Nanobody designs against a salmonid immunoglobulin V-set protein

The starting design is a 126-residue nanobody that has no reliably modelled position on its target, an immunoglobulin V-set domain-containing protein from Salmoninae. All structures and binding outcomes here are computed, not measured.

Target: MYILATAVCLLGFASAQKVTNLNSCLTKEQNLRMDCEYELTALSPVPTCTYNLENNVVGSTDPAMSPDPTFKNRGTVTIMEGSTTCRLNLTGLSDDKPKNFTCTIKQKETVSKSSIVEKKLLLPCSAWSEHGSMLMMTVTSLVLLLEAKWL

Starting design: EVQLQASGGGLVQAGGSLRLSCAASGRLSKVLAIAWFRQAPGKEREFVTAIKLNRNSTSYTDSVKGRFTISRDNAKNTVYLEMNSLKPEDTAVYYCATTRAGGGLDYYKESDYAYWGQGTQVTVSS

Here is the predicted structure of the unmutated complex.
């Protein structure tokens, strides 16, 4: 009984390629940055990454995937060194309407994740990563000062 | 957990060639690179070569440049080490190893490799 259940569970957790996270932020240059985190399920082929706005290609690491003319020279897509992160840098995002961006990772299989982006709701890229670290250091310093005061 | 199986070692005359295989199985999520290390008798294990899996980028230790080639199979979860112009000083146990998510950026360091295959012996006679 348990042997059959164990085998089924192991097969259900077999490695499936997926996008685990898709985040967005605003750079200092006022460009949209998106980070697409993915998992590898095979050693070959080299993965490719493509970003779409709705059905239009914004940019890709695949040279066969040409961007839609409206994004020509505006969308740069890079697989980050030393990671399984695909980054989009998109210049010229001018309106505040919600936009559905999709990150697609292709290796042996093709997997995607989408996120709605509204420019007015974007945090600076430095705020949610660096400010968190600075906040933790500041809180720690205050606790140590309070303890020293009362000793 | 990722598992690695190294094979293809053997005895060969100096100047000869061998191809080692590193077969990977199990969970490959966030594996960044596969590397070959080697350990000669009485010596510490040393870096030989590595291939980065999210791009076609390779690195080699100086003593093997031009003689060794690392590559990946187009269909299998396997990495190859083609060893040509073998020298007696290439005699060692060869290990393949891989990083896991959040590994270091210096692919030359043994400590950046979390998962190791069993070794395969390469012996080069003079």
């Amino acid at each position: 009984m348990y042997i059959l259940a164990t085998a089924v569970c192991l097969l259900g957790f077999a490695s499936a390629q997926k996008v685990t996270n898709l985040n967005s932020c605003l750079t200092k240059e006022q460009n949209l940055r998106m980070d697409c985190e993915y998992e590898l399920t095979a050693l070959s082929p080299v993965p490719t990454c493509t970003y779409n706005l709705e059905n239009n290609v914004v940019g890709s690491t695949d040279p066969a995937m040409s961007p839609d003319p409206t994004f020509k020279n505006r969308g740069t897509v890079t697989i980050m060194e030393g990671s399984t992160t695909c980054r989009l840098n998109l210049t010229g995002l001018s309106d505040d309407k919600p936009k559905n961006f999709t990150c697609t990772i292709k290796q042996k299989e093709t997997v995607s994740k989408s996120s709605i982006v509204e420019k007015k709701l974007l945090l600076p890229c430095s705020a949610w990563s660096e400010h968190g670290s600075m906040l933790m250091m500041t809180v720690t310093s205050l606790v140590l000062l309070l303890e020293a005061k009362w000793l | 957990e990722v598992q690695l199986q190294a094979s293809g070692g053997g005895l060969v005359q100096a100047g000869g060639s061998l191809r080692l295989s590193c077969a990977a199985s199990g969970r490959l999520s966030k594996v960044l690179a596969i590397a070959w290390f080697r350990q000669a008798p009485g010596k510490e294990r040393e870096f030989v070569t590595a291939i980065k899996l999210n791009r076609n980028s390779t690195s080699y230790t100086d003593s093997v440049k031009g003689r060794f080639t690392i590559s990946r199979d187009n269909a299998k979860n396997t990495v190859y080490l083609e060893m040509n112009s073998l020298k007696p000083e290439d005699t060692a146990v060869y290990y393949c190893a891989t990083t896991r998510a959040g590994g270091g950026l210096d692919y030359y360091k043994e400590s950046d490799y979390a998962y190791w295959g069993q070794g395969t012996q390469v012996t080069v006679s003079s």

Numbering is sequential along each chain, not an antibody scheme. Each design is made from, and compared with, the best design so far, and mutations always refer to the binder.

Design 1. R27Y with L28K, both in CDR1, is predicted to give a worse binder. The pair moves a positive charge along the loop and trades an aliphatic side chain for an aromatic one. Neither version settles on the target, so contacts cannot explain the loss.

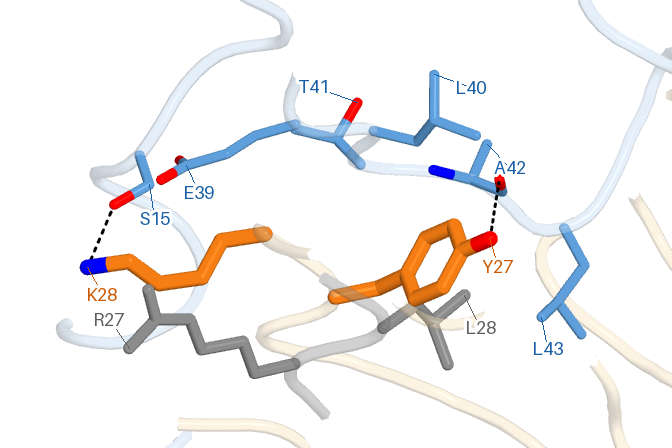
R27Y and L28K near target Glu39 to Leu43, with old side chains gray, new ones orange and target residues blue, as in all close-ups. Each close-up shows one of several predicted models, with close polar atoms joined by dashes; the text counts only contacts that most of the models share.

Design 2. Under I34T in CDR1 and L53E in CDR2, the interface is expected to weaken. Two hydrophobic side chains become polar, one of them charged, but the placement remains too uncertain to interpret.

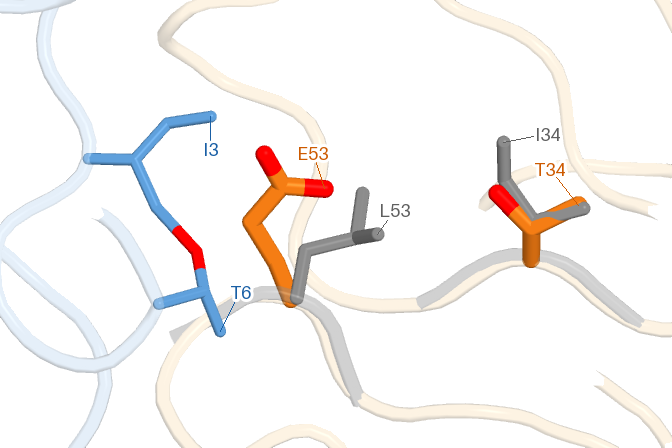
L53E and I34T with target Ile3 and Thr6, the old binder superimposed on the new pose.

Design 3. With K30N in CDR1 and R55T in CDR2, the target is predicted to find the nanobody a looser partner. Two positive charges are removed, again without a dependable pose. The starting design remains the best so far.

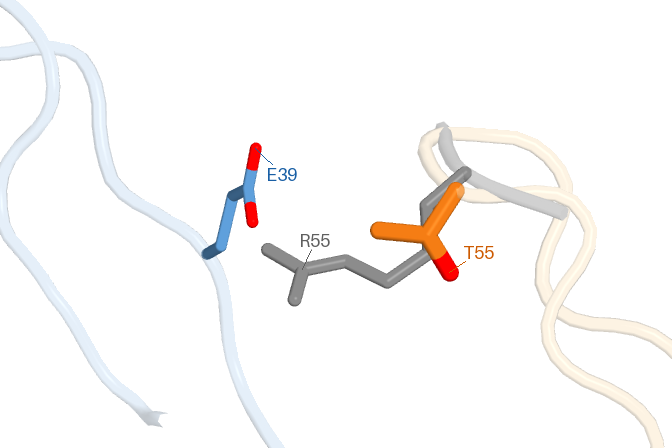
R55T with target Glu39, the old binder superimposed on the new pose.

Design 4. For K52R and L53V in CDR2, the computed call is better. A defined pose appears, with Arg52 forming a salt bridge to target Glu81 and Val53 resting against target Leu43. Arginine's broad guanidinium group may engage the carboxylate more readily than lysine does, although the two mutations cannot be separated. Both are carried forward.

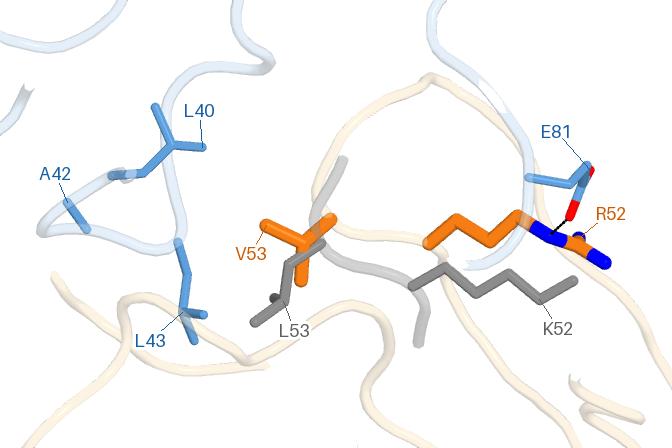
K52R and L53V with target Leu40, Ala42, Leu43 and Glu81.

Design 5. V31Y, R55L and Y107E, one in each CDR, are predicted to give a much worse binder. The pose is no longer reliable. Val31 had lain against target Leu43, while Arg55 had paired with target Glu81 and hydrogen-bonded to the target's Ile79 backbone. Leucine can make neither polar interaction, and Glu107 puts a potentially repulsive charge where tyrosine had grazed target Glu81.

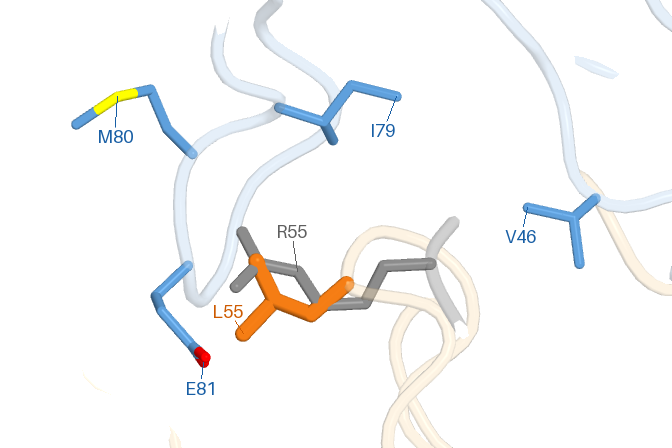
R55L with target Val46 and Ile79 to Glu81, the variant overlaid on the earlier pose.

Design 6. Under V53Y and N54L in CDR2, the modelled interface becomes far weaker. No clear placement survives. Tyrosine may be too bulky for Val53's place against target Leu43. Leucine also gives up the hydrogen bond from Asn54 to the target's Ser83 backbone, and this design cannot apportion the loss.

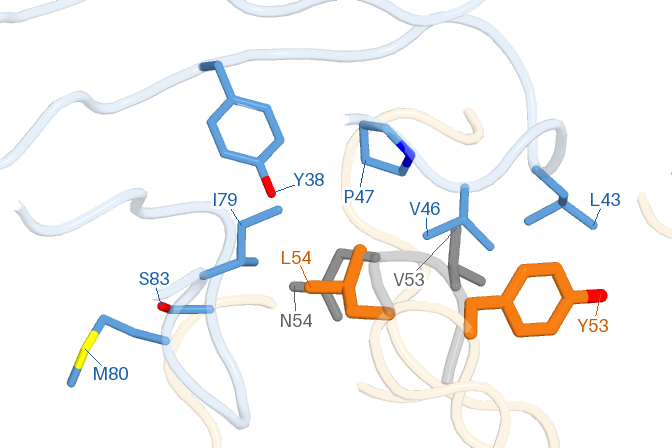
V53Y and N54L with target Tyr38, Leu43, Pro47, Ile79 and Ser83.

Design 7. If R52T and N56L in CDR2 and G102D in CDR3 are introduced, a much looser partner is predicted. The pose again becomes uncertain. Asn56 and Gly102 had only brushed target Val46 and Gly82, respectively, so losing the Arg52 salt bridge to target Glu81 is a plausible cause. The added aspartate may also be unwelcome near that acid.

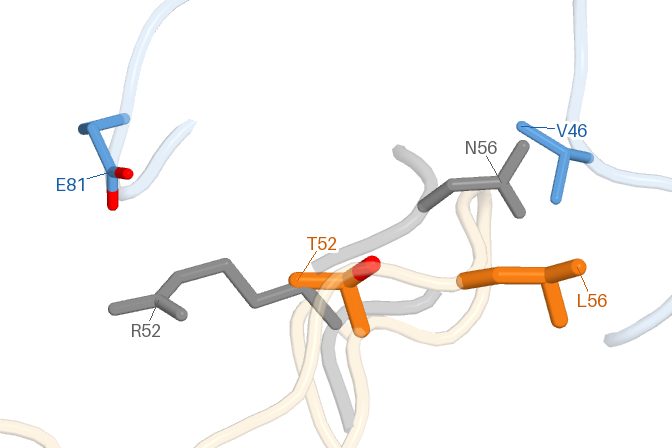
R52T and N56L with target Val46 and Glu81, the variant overlaid on the earlier pose.

Design 8. For S29Y and K30N in CDR1 with N54L in CDR2, the predicted call is better. Ser29 had contacted target Glu39, whereas the larger Tyr29 reaches target Thr41 and hydrogen-bonds to the target's Ser15 backbone. Lys30 had no stable contact, but Asn30 lies against target Glu39 and Thr84 and hydrogen-bonds to the target's Leu40 backbone through both side chain and main chain. Leu54 exchanges a hydrogen bond for nonpolar packing on target Pro47 and Ile79, so its presence in design 6 need not explain that loss. All three mutations are kept.

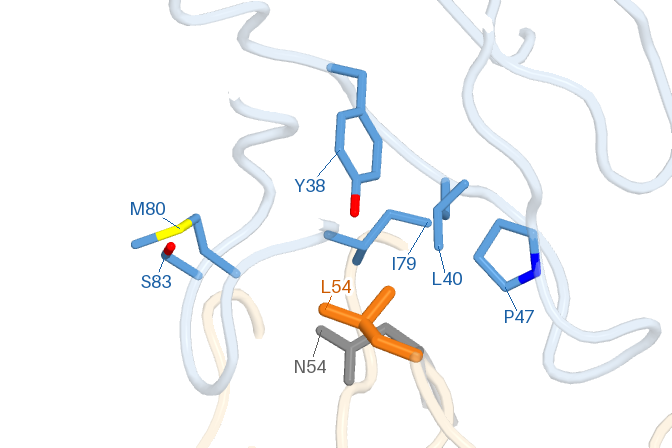
N54L with target Tyr38, Pro47, Ile79 and Ser83, the old binder superimposed on the new pose.

Design 9. Y29S and L54N, two reversions, are predicted to give a much worse binder. Ser29 only grazes target Glu39 and Leu40. Asn54 hydrogen-bonds to target Tyr38 and Ser83 but gives up target Pro47. The unchanged Asn30 loses its bonds to target Leu40, suggesting that it depends on Tyr29, Leu54 or both to hold it in place.

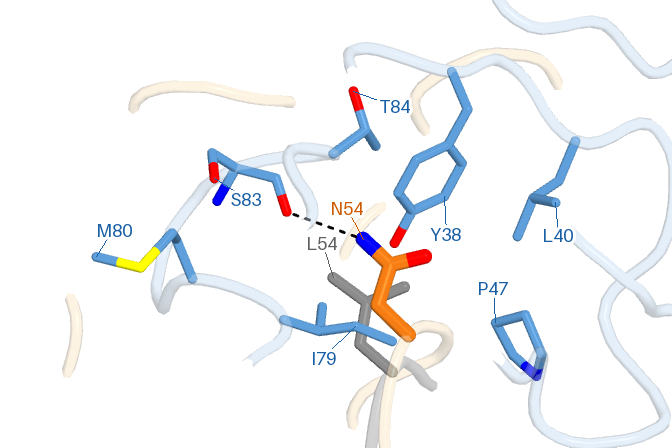
L54N with target Tyr38, Pro47, Ile79, Ser83 and Thr84.

Design 10. Under N30S and V31M in CDR1 and L105S in CDR3, the interface is expected to weaken greatly. No dependable pose remains. Serine may be too short to replace Asn30 at the target's Leu40 backbone, and methionine may fit target Leu43 less well than valine. Leu105 had no persistent target contact to lose.

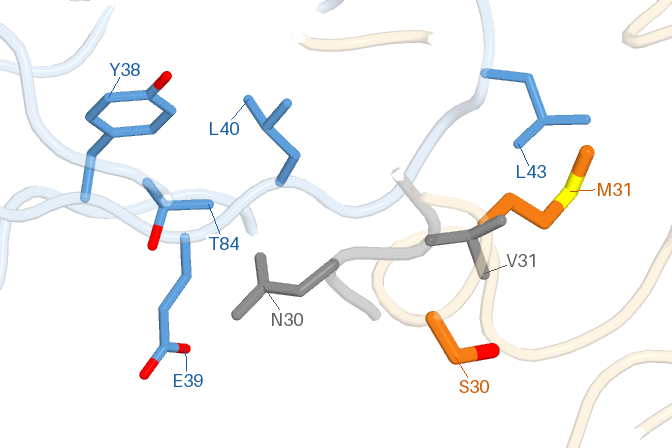
N30S and V31M with target Glu39, Leu40, Leu43 and Thr84, the variant overlaid on the earlier pose.

Design 11. With L28D, R52D and L105F, one in each CDR, the target is predicted to find a far looser partner. The placement becomes unreliable. Asp52 turns a salt bridge with target Glu81 into likely repulsion, and Asp28 puts a charge where leucine had skimmed the target's uncharged Leu40 to Ala42 stretch.

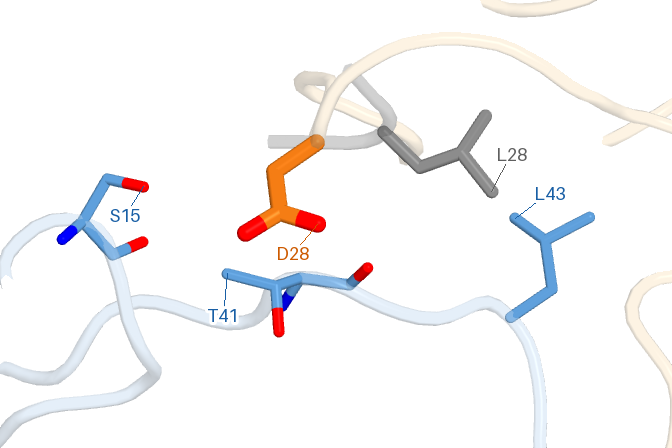
L28D with target Ser15, Thr41 and Leu43, the variant overlaid on the earlier pose.

Design 12. For Y29G, N30G and V31L in CDR1, the computed call is worse. Leu31 preserves valine's contact with target Leu43, but the glycines make only glancing contacts, and the hydrogen bonds to target Ser15 and Leu40 disappear. Even the main-chain bond at position 30 goes, possibly because the loop is more flexible. Design 8 remains the best so far.

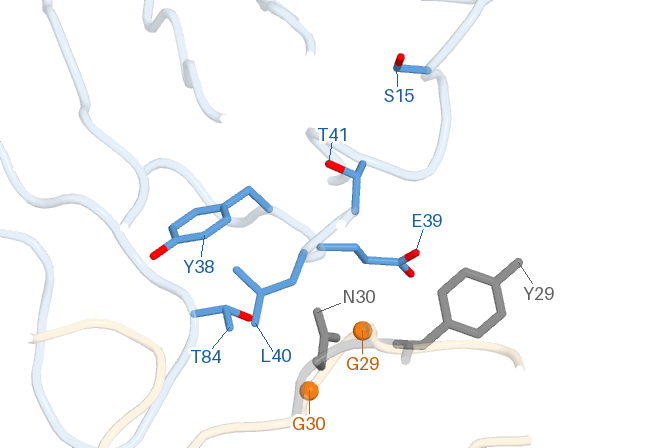
Y29G and N30G with target Ser15, Glu39, Leu40, Thr41 and Thr84.

Design 13. L28I in CDR1 with V53L in CDR2 is predicted to give a better binder. Where Leu28 made light contact, Ile28 sits against target Thr41, Ala42 and Leu43, perhaps because its branching suits this surface. Leu53, the starting residue, keeps the contact with target Leu43. Tyr29 shifts its hydrogen bond from target Ser15 to Glu39, and the Arg52 salt bridge is absent from this model. Both mutations are retained.

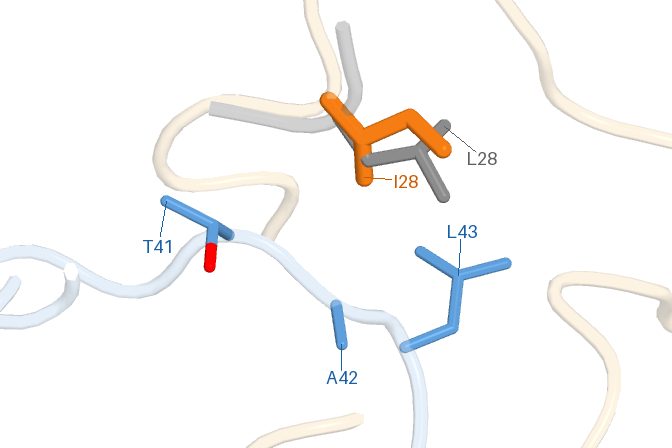
L28I with target Thr41, Ala42 and Leu43.

Design 14. Under L32I in CDR1 and T99S and G102P in CDR3, the modelled interface becomes stronger. The contacts at these positions do not explain the gain: residue 32 still rests on target Gly82, residue 102 still grazes it, and residue 99 has no lasting target contact. Proline may stiffen CDR3 in a useful shape. All three are carried forward, and the Arg52 salt bridge is present again.

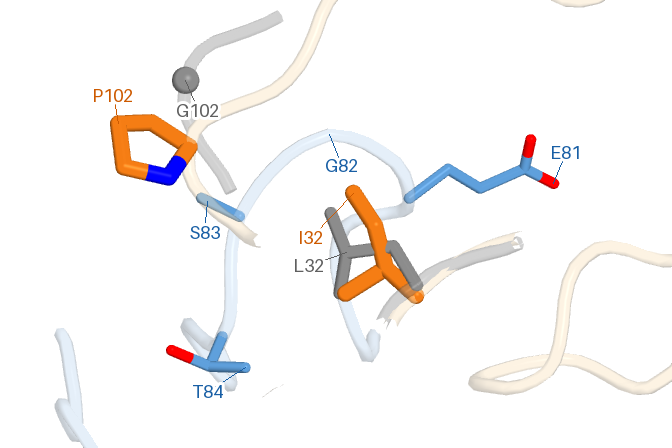
L32I and G102P with target Glu81 to Thr84.

Design 15. If I32R, R52Y and G103Y are introduced, one in each CDR, a much looser partner is predicted. The pose loses definition. Tyr52 cannot form a salt bridge with target Glu81. Larger side chains may also crowd target Gly82, against which Ile32 had packed and with which Gly103 had shared a backbone hydrogen bond.

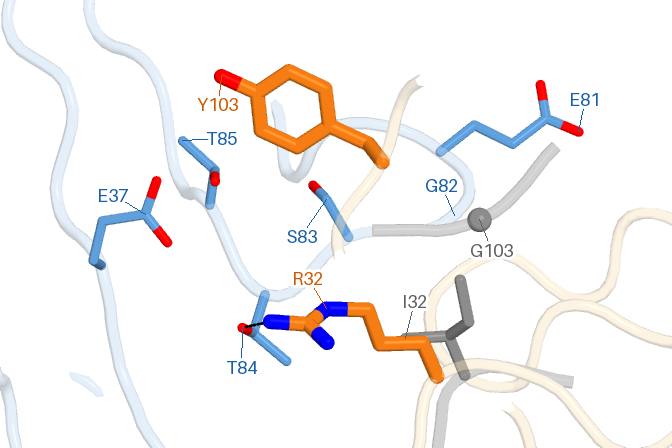
I32R and G103Y with target Glu37 and Glu81 to Thr85.

Design 14 is the best overall, with a confidently modelled interface and far better predicted binding than the start. Its net mutations are L28I, S29Y, K30N, L32I, K52R, N54L, T99S and G102P.

Final design: EVQLQASGGGLVQAGGSLRLSCAASGRIYNVIAIAWFRQAPGKEREFVTAIRLLRNSTSYTDSVKGRFTISRDNAKNTVYLEMNSLKPEDTAVYYCATSRAPGGLDYYKESDYAYWGQGTQVTVSS

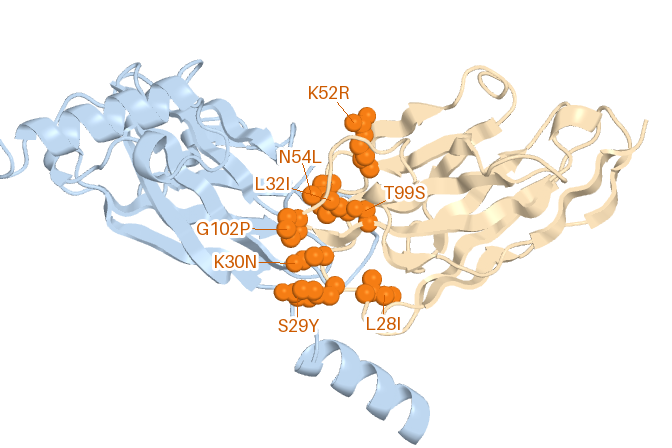
The final complex, with the target pale blue, the binder pale orange and side chains that differ from the start as orange spheres.

The predictions favor a binder that grips two target segments, Glu39 to Val46 and Ile79 to Thr84, although mutations were always combined and individual preferences remain inferences. On the first, aliphatic side chains at binder positions 28, 31, 34 and 53 surround target Leu43, while Tyr29 and Asn30 hydrogen-bond to target Glu39 and the Leu40 backbone. The binder's framework residues Arg72, Asp73 and Asn77 add hydrogen bonds at target Leu43 and Ser44. On the second, the models favor arginines at binder positions 52 and 55 for target Glu81, leucine at 54 against target Ile79, and isoleucine at 32 and glycine at 103 beside target Gly82. They argue against removing either arginine, placing acids near target Glu81, shrinking binder residues 29 and 30, or crowding target Leu43 and Gly82 with bulky side chains.